Client: The target is a four-helix bundle copper-binding protein from Pseudomonadota.

Target sequence: MSQSSHSEHATQTCIDACNLCHQICLHTAMTHCIETSGKHVKAKHLRLMINCAEICQTTGNFQLTGSHFLPRLYELCAEICEACAAECDEIGDMNDCAVACQKCADRCRQMLGAQQ

Starting minibinder: SAMRQILRNDYENAQRAYQGLRRLRDRFLEAGVSEEDHAEAIRLLERFQRRFEELSRQPDPSPEALAEAQRRFQEAKRAMRRLLRIFLRYLD

The predicted pose of the binder on its target:
Amino acid sequence: MSQSSHSEHATQTCIDACNLCHQICLHTAMTHCIETSGKHVKAKHLRLMINCAEICQTTGNFQLTGSHFLPRLYELCAEICEACAAECDEIGDMNDCAVACQKCADRCRQMLGAQQ
Amino acid sequence: SAMRQILRNDYENAQRAYQGLRRLRDRFLEAGVSEEDHAEAIRLLERFQRRFEELSRQPDPSPEALAEAQRRFQEAKRAMRRLLRIFLRYLD
């Protein structure tokens, strides 16, 4: 059985997932979504991608500063990331973004469960 | 420190935004972004990137220097948000 602290490791894993999700969402929005808009990507999809990038960055930053508001952020971030992952799957051709968003959501929900 | 890590994350994000903004210049202009607004967003991103690179060479940058670099990033971010709002209206 592992004897290492899961809380410190779990937090760093969540921070890493938030940062990766932010980077991939921003990259996808600024490149793929802009390039293919009007064919596969509509304004609502681009808006969701931008919102996801913002919430992931905020959640990552709040974890780095140890914010007491994290439970509310984890819940919101997970919901937005799940919506973003679903939209990426529906659009198609966005597997990296869908995977990163779902991983970020899973990690945020794990952080919520650990605090309960 | 947490503030230095936040600034490093900002730098990596700025690099990705910069690459996208440069590569897709014509798409932004097609959407109604002026050449001046596009160039300004590029300038602000470069200005932040240069400042971060200067500070990363210092072993212990002052809190004032870190705060100033963060303000440059916030200016770049506001400029980028303006461009994205124009693009969203174009898609609507």

Consultant: All structures and outcomes here are predictions, and none is supported by experiment.

Client: What happens with R23Q/L91Y in the binder?

Consultant: R23 forms a salt bridge with target E35, and L91 rests against target S37 and A43. The mutant is inferior to the start by the score. It has no reliable pose, so contacts cannot explain why.

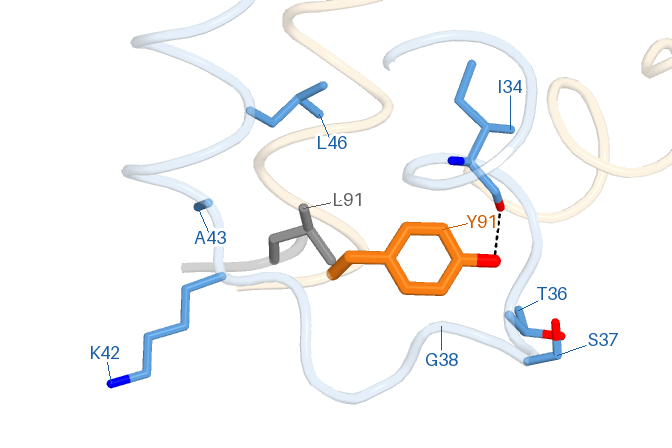
L91Y near target S37, A43 and L46, with the old side chain gray, the new one orange and target residues blue. In every panel, a dashed line is a polar contact in that particular model; the description keeps to bonds found in a majority of the models.

Client: And Q5V/R27Y?

Consultant: Q5 touches target L64, while R27 hydrogen-bonds to target S37 and the I34 backbone. By the score, this pair is inferior. Its placement is uncertain, though tyrosine may be unable to reproduce arginine's bonds.

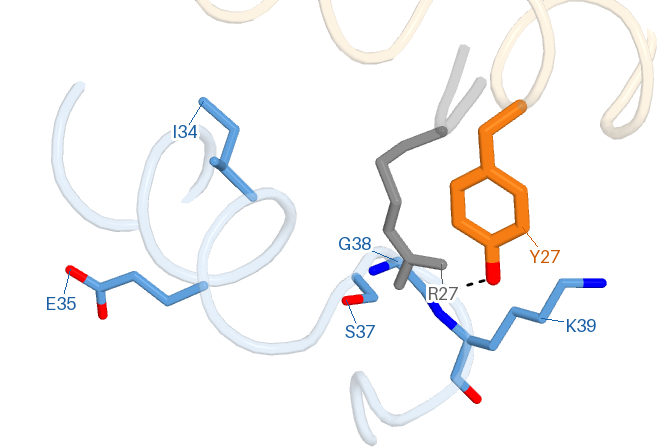
R27Y beside target I34, E35 and S37.

Client: What about R16M/R23L?

Consultant: R16 lies against target Q23, and R23 pairs with target E35. This mutant is superior by the score and becomes the running best. M16 meets target L26 and H27, L23 has no stable partner, and binder L88 loses target A43. Methionine plausibly suits the nonpolar L26, but either replacement could be responsible.

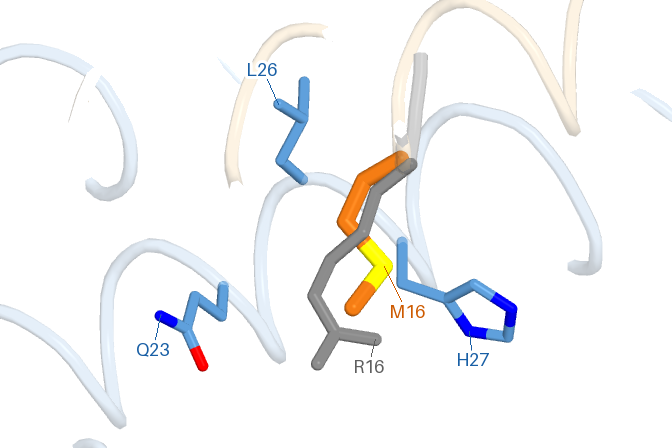
R16M with target Q23, L26 and H27.

Client: Building on that, D10L/L91S?

Consultant: D10 grazes target Q57, and L91 contacts target S37 and A43. The result is far inferior by the score, with no dependable pose. Serine may give up useful nonpolar packing, although D10L could also contribute.

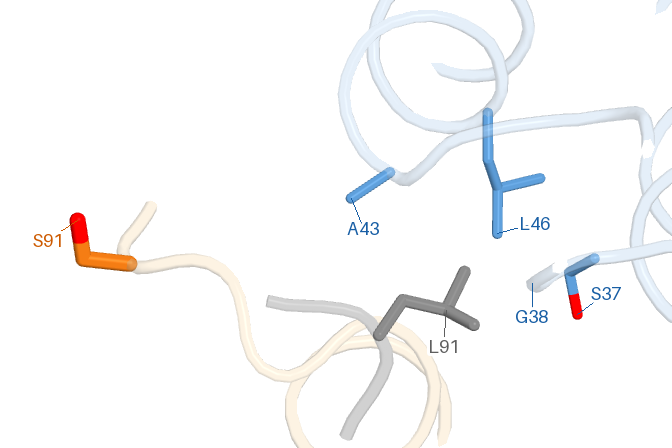
L91S laid onto the earlier pose, near target S37, A43 and L46.

Client: How does F28E fare?

Consultant: F28 covers target M30 and I34. By the score, glutamate is far inferior. The complex cannot be placed with confidence, perhaps because a charge now faces two hydrophobic side chains.

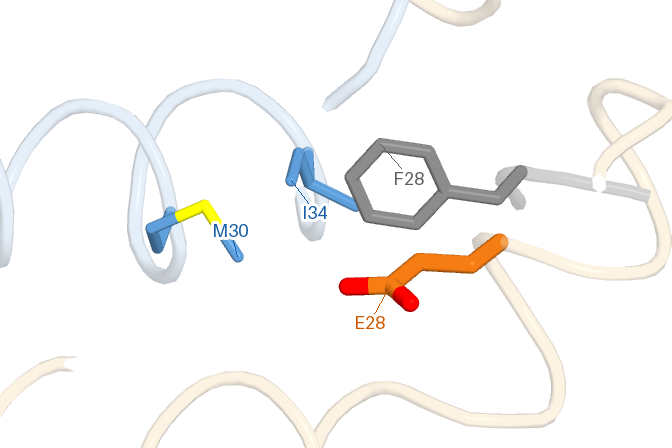
F28E with target M30 and I34.

Client: And L24N?

Consultant: L24 sits against target T31, I34 and E35. The mutant is far superior by the score, so N24 joins the running best. It still touches target I34 and E35 and adds hydrogen bonds to the backbone of target M30 and T31, while binder L23 gains contact with that threonine. The small amide probably anchors the helix through directional bonds that leucine's side chain cannot make.

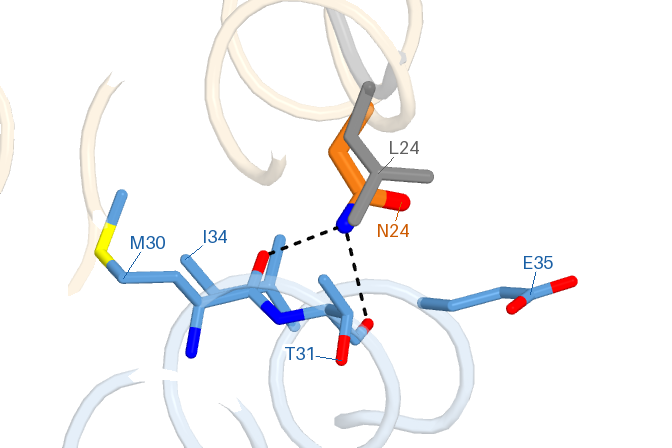
L24N among target M30, T31, I34 and E35.

Client: What does R27E/D92N do?

Consultant: R27 hydrogen-bonds to target I34 and S37, and D92, at the binder's tail, forms a salt bridge with target R47. This combination is inferior by the score. E27 merely leans on target I34, and N92 skims target A43 and R47. Losing either set of polar interactions could explain it.

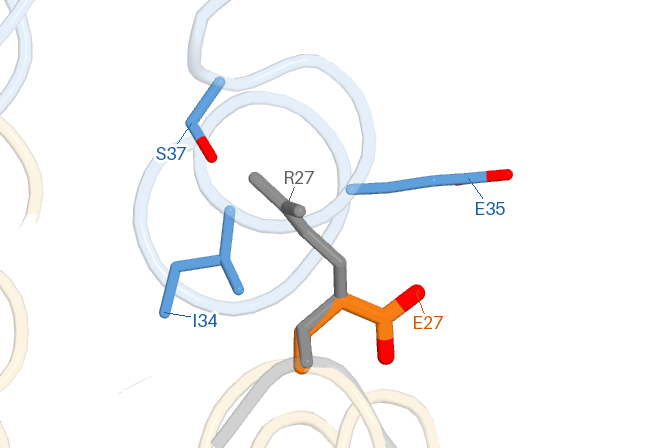
R27E with target I34, E35 and S37.

Client: What if L23R restores the original arginine?

Consultant: L23 touches target T31. The two versions are about level by the score, and leucine stays. R23 keeps that contact and regains the bridge to target E35, which apparently adds little. This suggests that R16M drove the earlier paired gain.

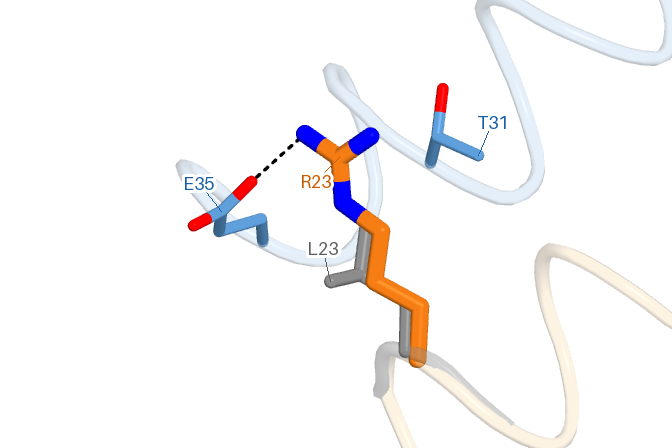
L23R beside target T31 and E35.

Client: And F87V?

Consultant: F87, on the third helix, spans target I34, S37 and L46. Valine is far inferior by the score. It reaches only target I34 and L46, and contacts along the binder's first helix rearrange. It is probably too small to fill the ring's space.

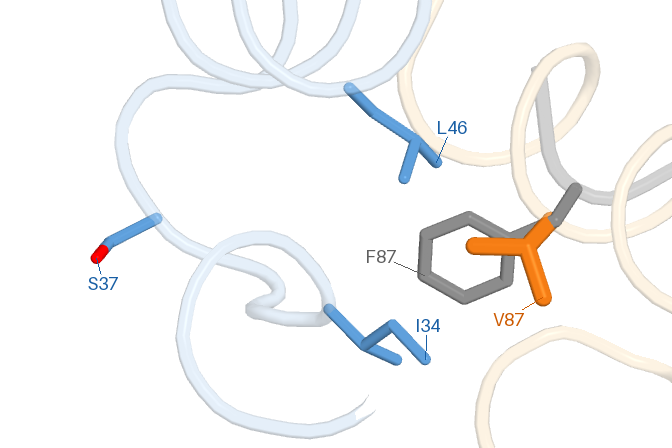
F87V with target I34, S37 and L46.

Client: What about G20V?

Consultant: G20 lies just within reach of target M30 and T31. By the score, the mutant is far inferior. V20 presses on target M30, while binder N9 and N13 lose their hydrogen bonds to target N61 and Q57. Added bulk may prevent the helices from approaching closely.

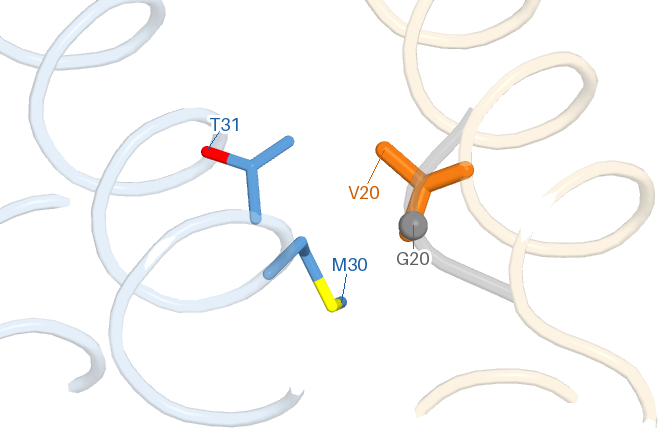
G20V facing target M30 and T31.

Client: How about D10P/F87L?

Consultant: D10 hydrogen-bonds to target Q57, and F87 nestles among target I34, S37 and L46. This pair is far inferior by the score and lacks a trustworthy pose. Proline may disrupt the first helix, and leucine may underfill the ring's site.

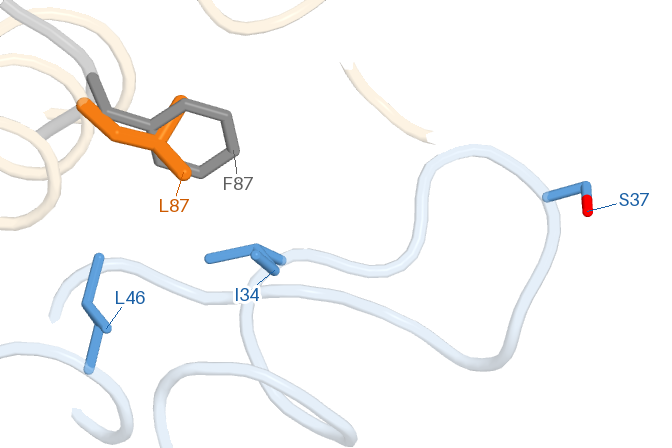
F87L near target I34, S37 and L46.

Client: And N13Q/L23N?

Consultant: N13 contacts target H22 and L26 and bonds to Q57; L23 meets target T31. The mutant is inferior by the score. Q13 only brushes target Q23 and H27, N23 has no consistent partner, and the binder shifts, losing contacts with target N61 and L64. Glutamine's extra length may spoil the fit, though its effect is not isolated.

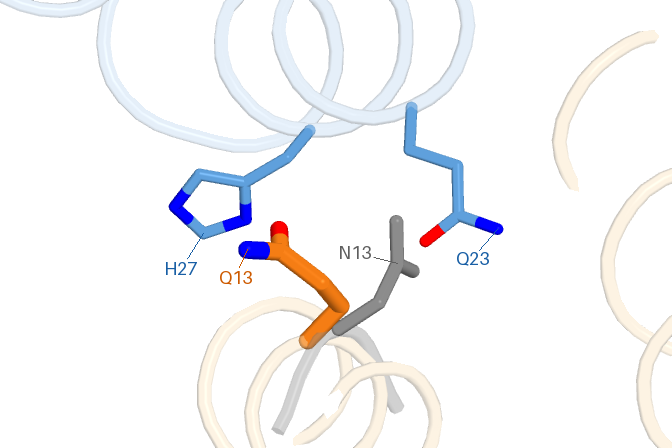
N13Q near target Q23 and H27, with the old binder laid onto the new pose.

Client: What does E12D change?

Consultant: E12 rests on target Q23. By the score, little changes, and E12 is retained. D12 keeps the contact and adds a hydrogen bond to the same glutamine, which may simply replace one with water.

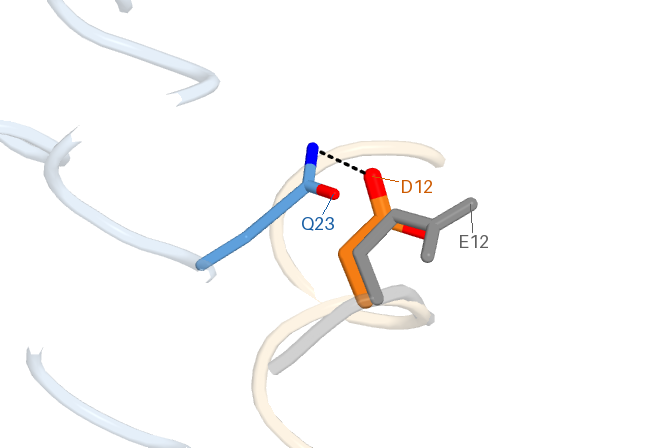
E12D beside target Q23.

Client: And A17L?

Consultant: A17 lightly touches target L26 and M30. Leucine is inferior by the score. It packs against both, but binder D10 loses its bond to target Q57 and binder N13 loses target H22. The larger side chain probably nudges its neighbors out of place.

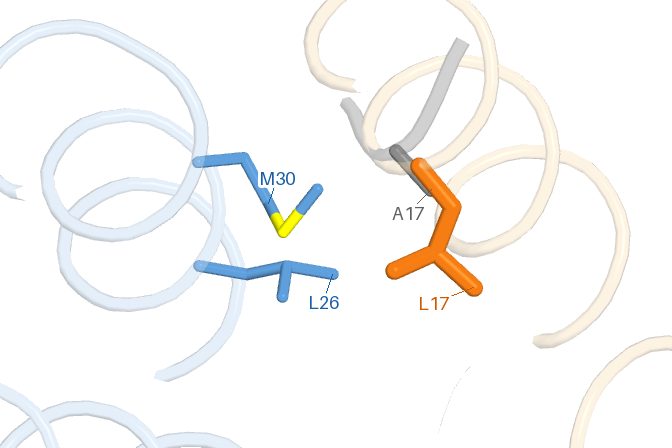
A17L facing target L26 and M30.

Client: What about N9Y/L91F?

Consultant: N9 hydrogen-bonds to target N61, and L91 sits against target S37 and A43. Together they give a mutant that is inferior by the score. Y9 lies against target N19 and L64 instead, F91 loses target A43, and binder R27 loses a bond to target S37. The new aromatic packing seems insufficient compensation.

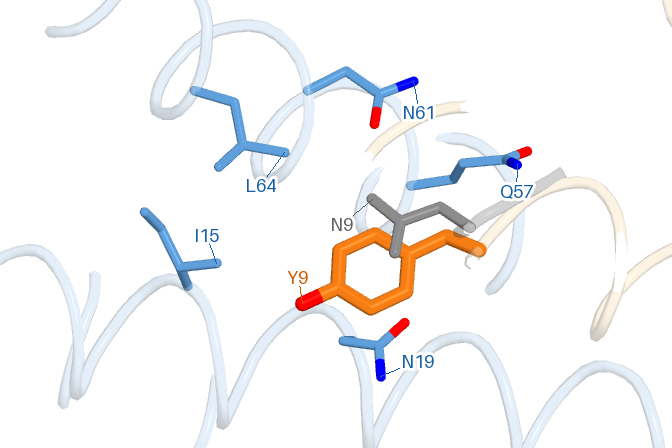
N9Y among target N19, Q57, N61 and L64.

Client: And Q5M/E12W?

Consultant: Q5 contacts target L64, and E12 target Q23. By the score, this mutant is far inferior. W12 keeps its partner, but M5 hardly reaches its own, and binder D10, L23 and F28 lose target Q57, T31 and M30, respectively. Either replacement may unsettle how the helix sits.

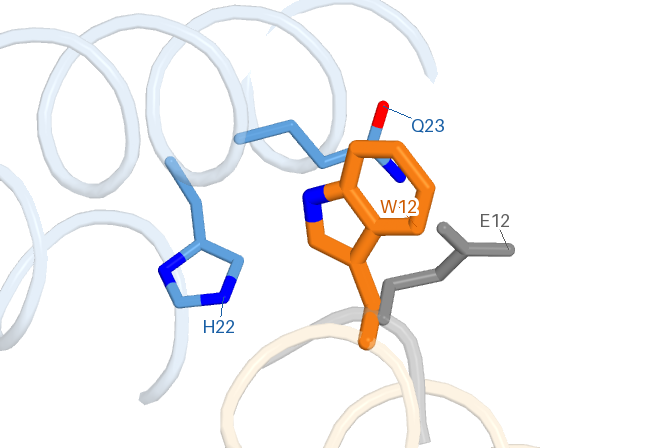
E12W near target H22 and Q23.

Client: How does N9H/F28Y do?

Consultant: N9 bonds to target N61, while F28 covers target M30 and I34. The pair is far inferior by the score. H9 trades its bond for contact with target N19, and Y28 retains only target I34. Tyrosine's hydroxyl may suit that nonpolar patch poorly, but the missing bond could matter too.

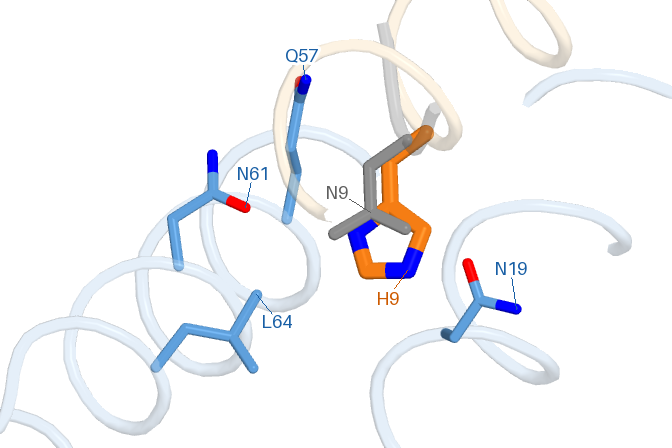
N9H among target N19, Q57, N61 and L64.

Client: And E12H?

Consultant: E12 lies against target Q23. Histidine is roughly equivalent by the score, so the running best stands. H12 makes the same contact, suggesting that negative charge is unnecessary here.

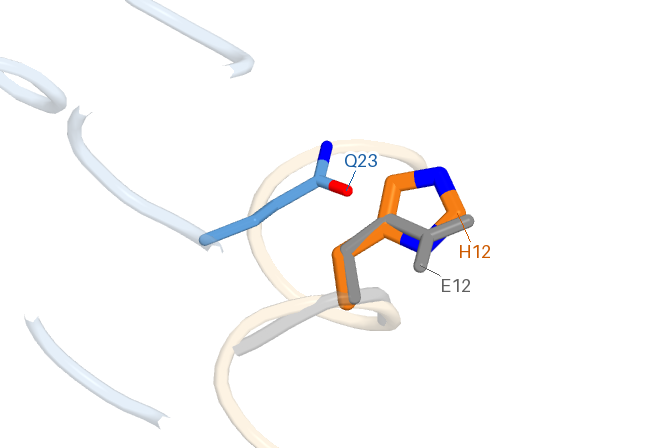
E12H beside target Q23.

Client: What about D10E/M16K?

Consultant: D10 bonds to target Q57, and M16 rests on target L26 and H27. This mutant is inferior by the score. E10 scarcely touches target Q57, while K16 keeps both partners. The lost bond, or a charge beside target L26, may be the cost.

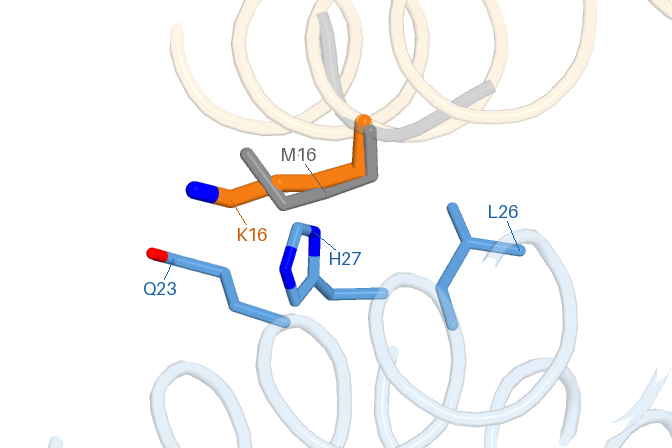
M16K with target Q23, L26 and H27.

Client: Which design is best overall?

Consultant: The one carrying R16M/R23L/L24N, which is far superior to the start by the score and has a confidently predicted interface.

Final sequence: SAMRQILRNDYENAQMAYQGLRLNRDRFLEAGVSEEDHAEAIRLLERFQRRFEELSRQPDPSPEALAEAQRRFQEAKRAMRRLLRIFLRYLD

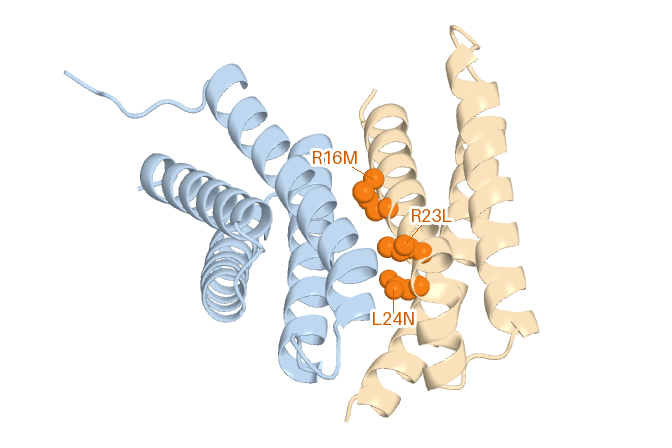
The final complex, with the target pale blue, the binder pale orange and side chains that differ from the start as orange spheres.

Client: So what does this target want from a binder?

Consultant: The predictions favor hydrophobic coverage of target M30, I34, L46 and I50 by binder F28, M80, L84, F87 and L88, with the clearest evidence for the two phenylalanines. Binder M16 and L91 extend that packing.

They also favor well-placed polar groups, above all a small amide at binder position 24 bonding to the target backbone. The preferred design keeps binder R27 bonded to target I34 and S37, binder N9 to target N61, and binder D10 and N13 to target Q57. Binder R81 and D92 form salt bridges with target E54 and R47, although none of these residues is tested alone.

Binder position 12 tolerates glutamate, aspartate or histidine, and position 23 leucine or arginine. The predictions argue against bulk at binder positions 17 and 20, negative charge at 28 and a smaller side chain at 87. An added contact is a poor bargain when it displaces hydrogen bonds elsewhere.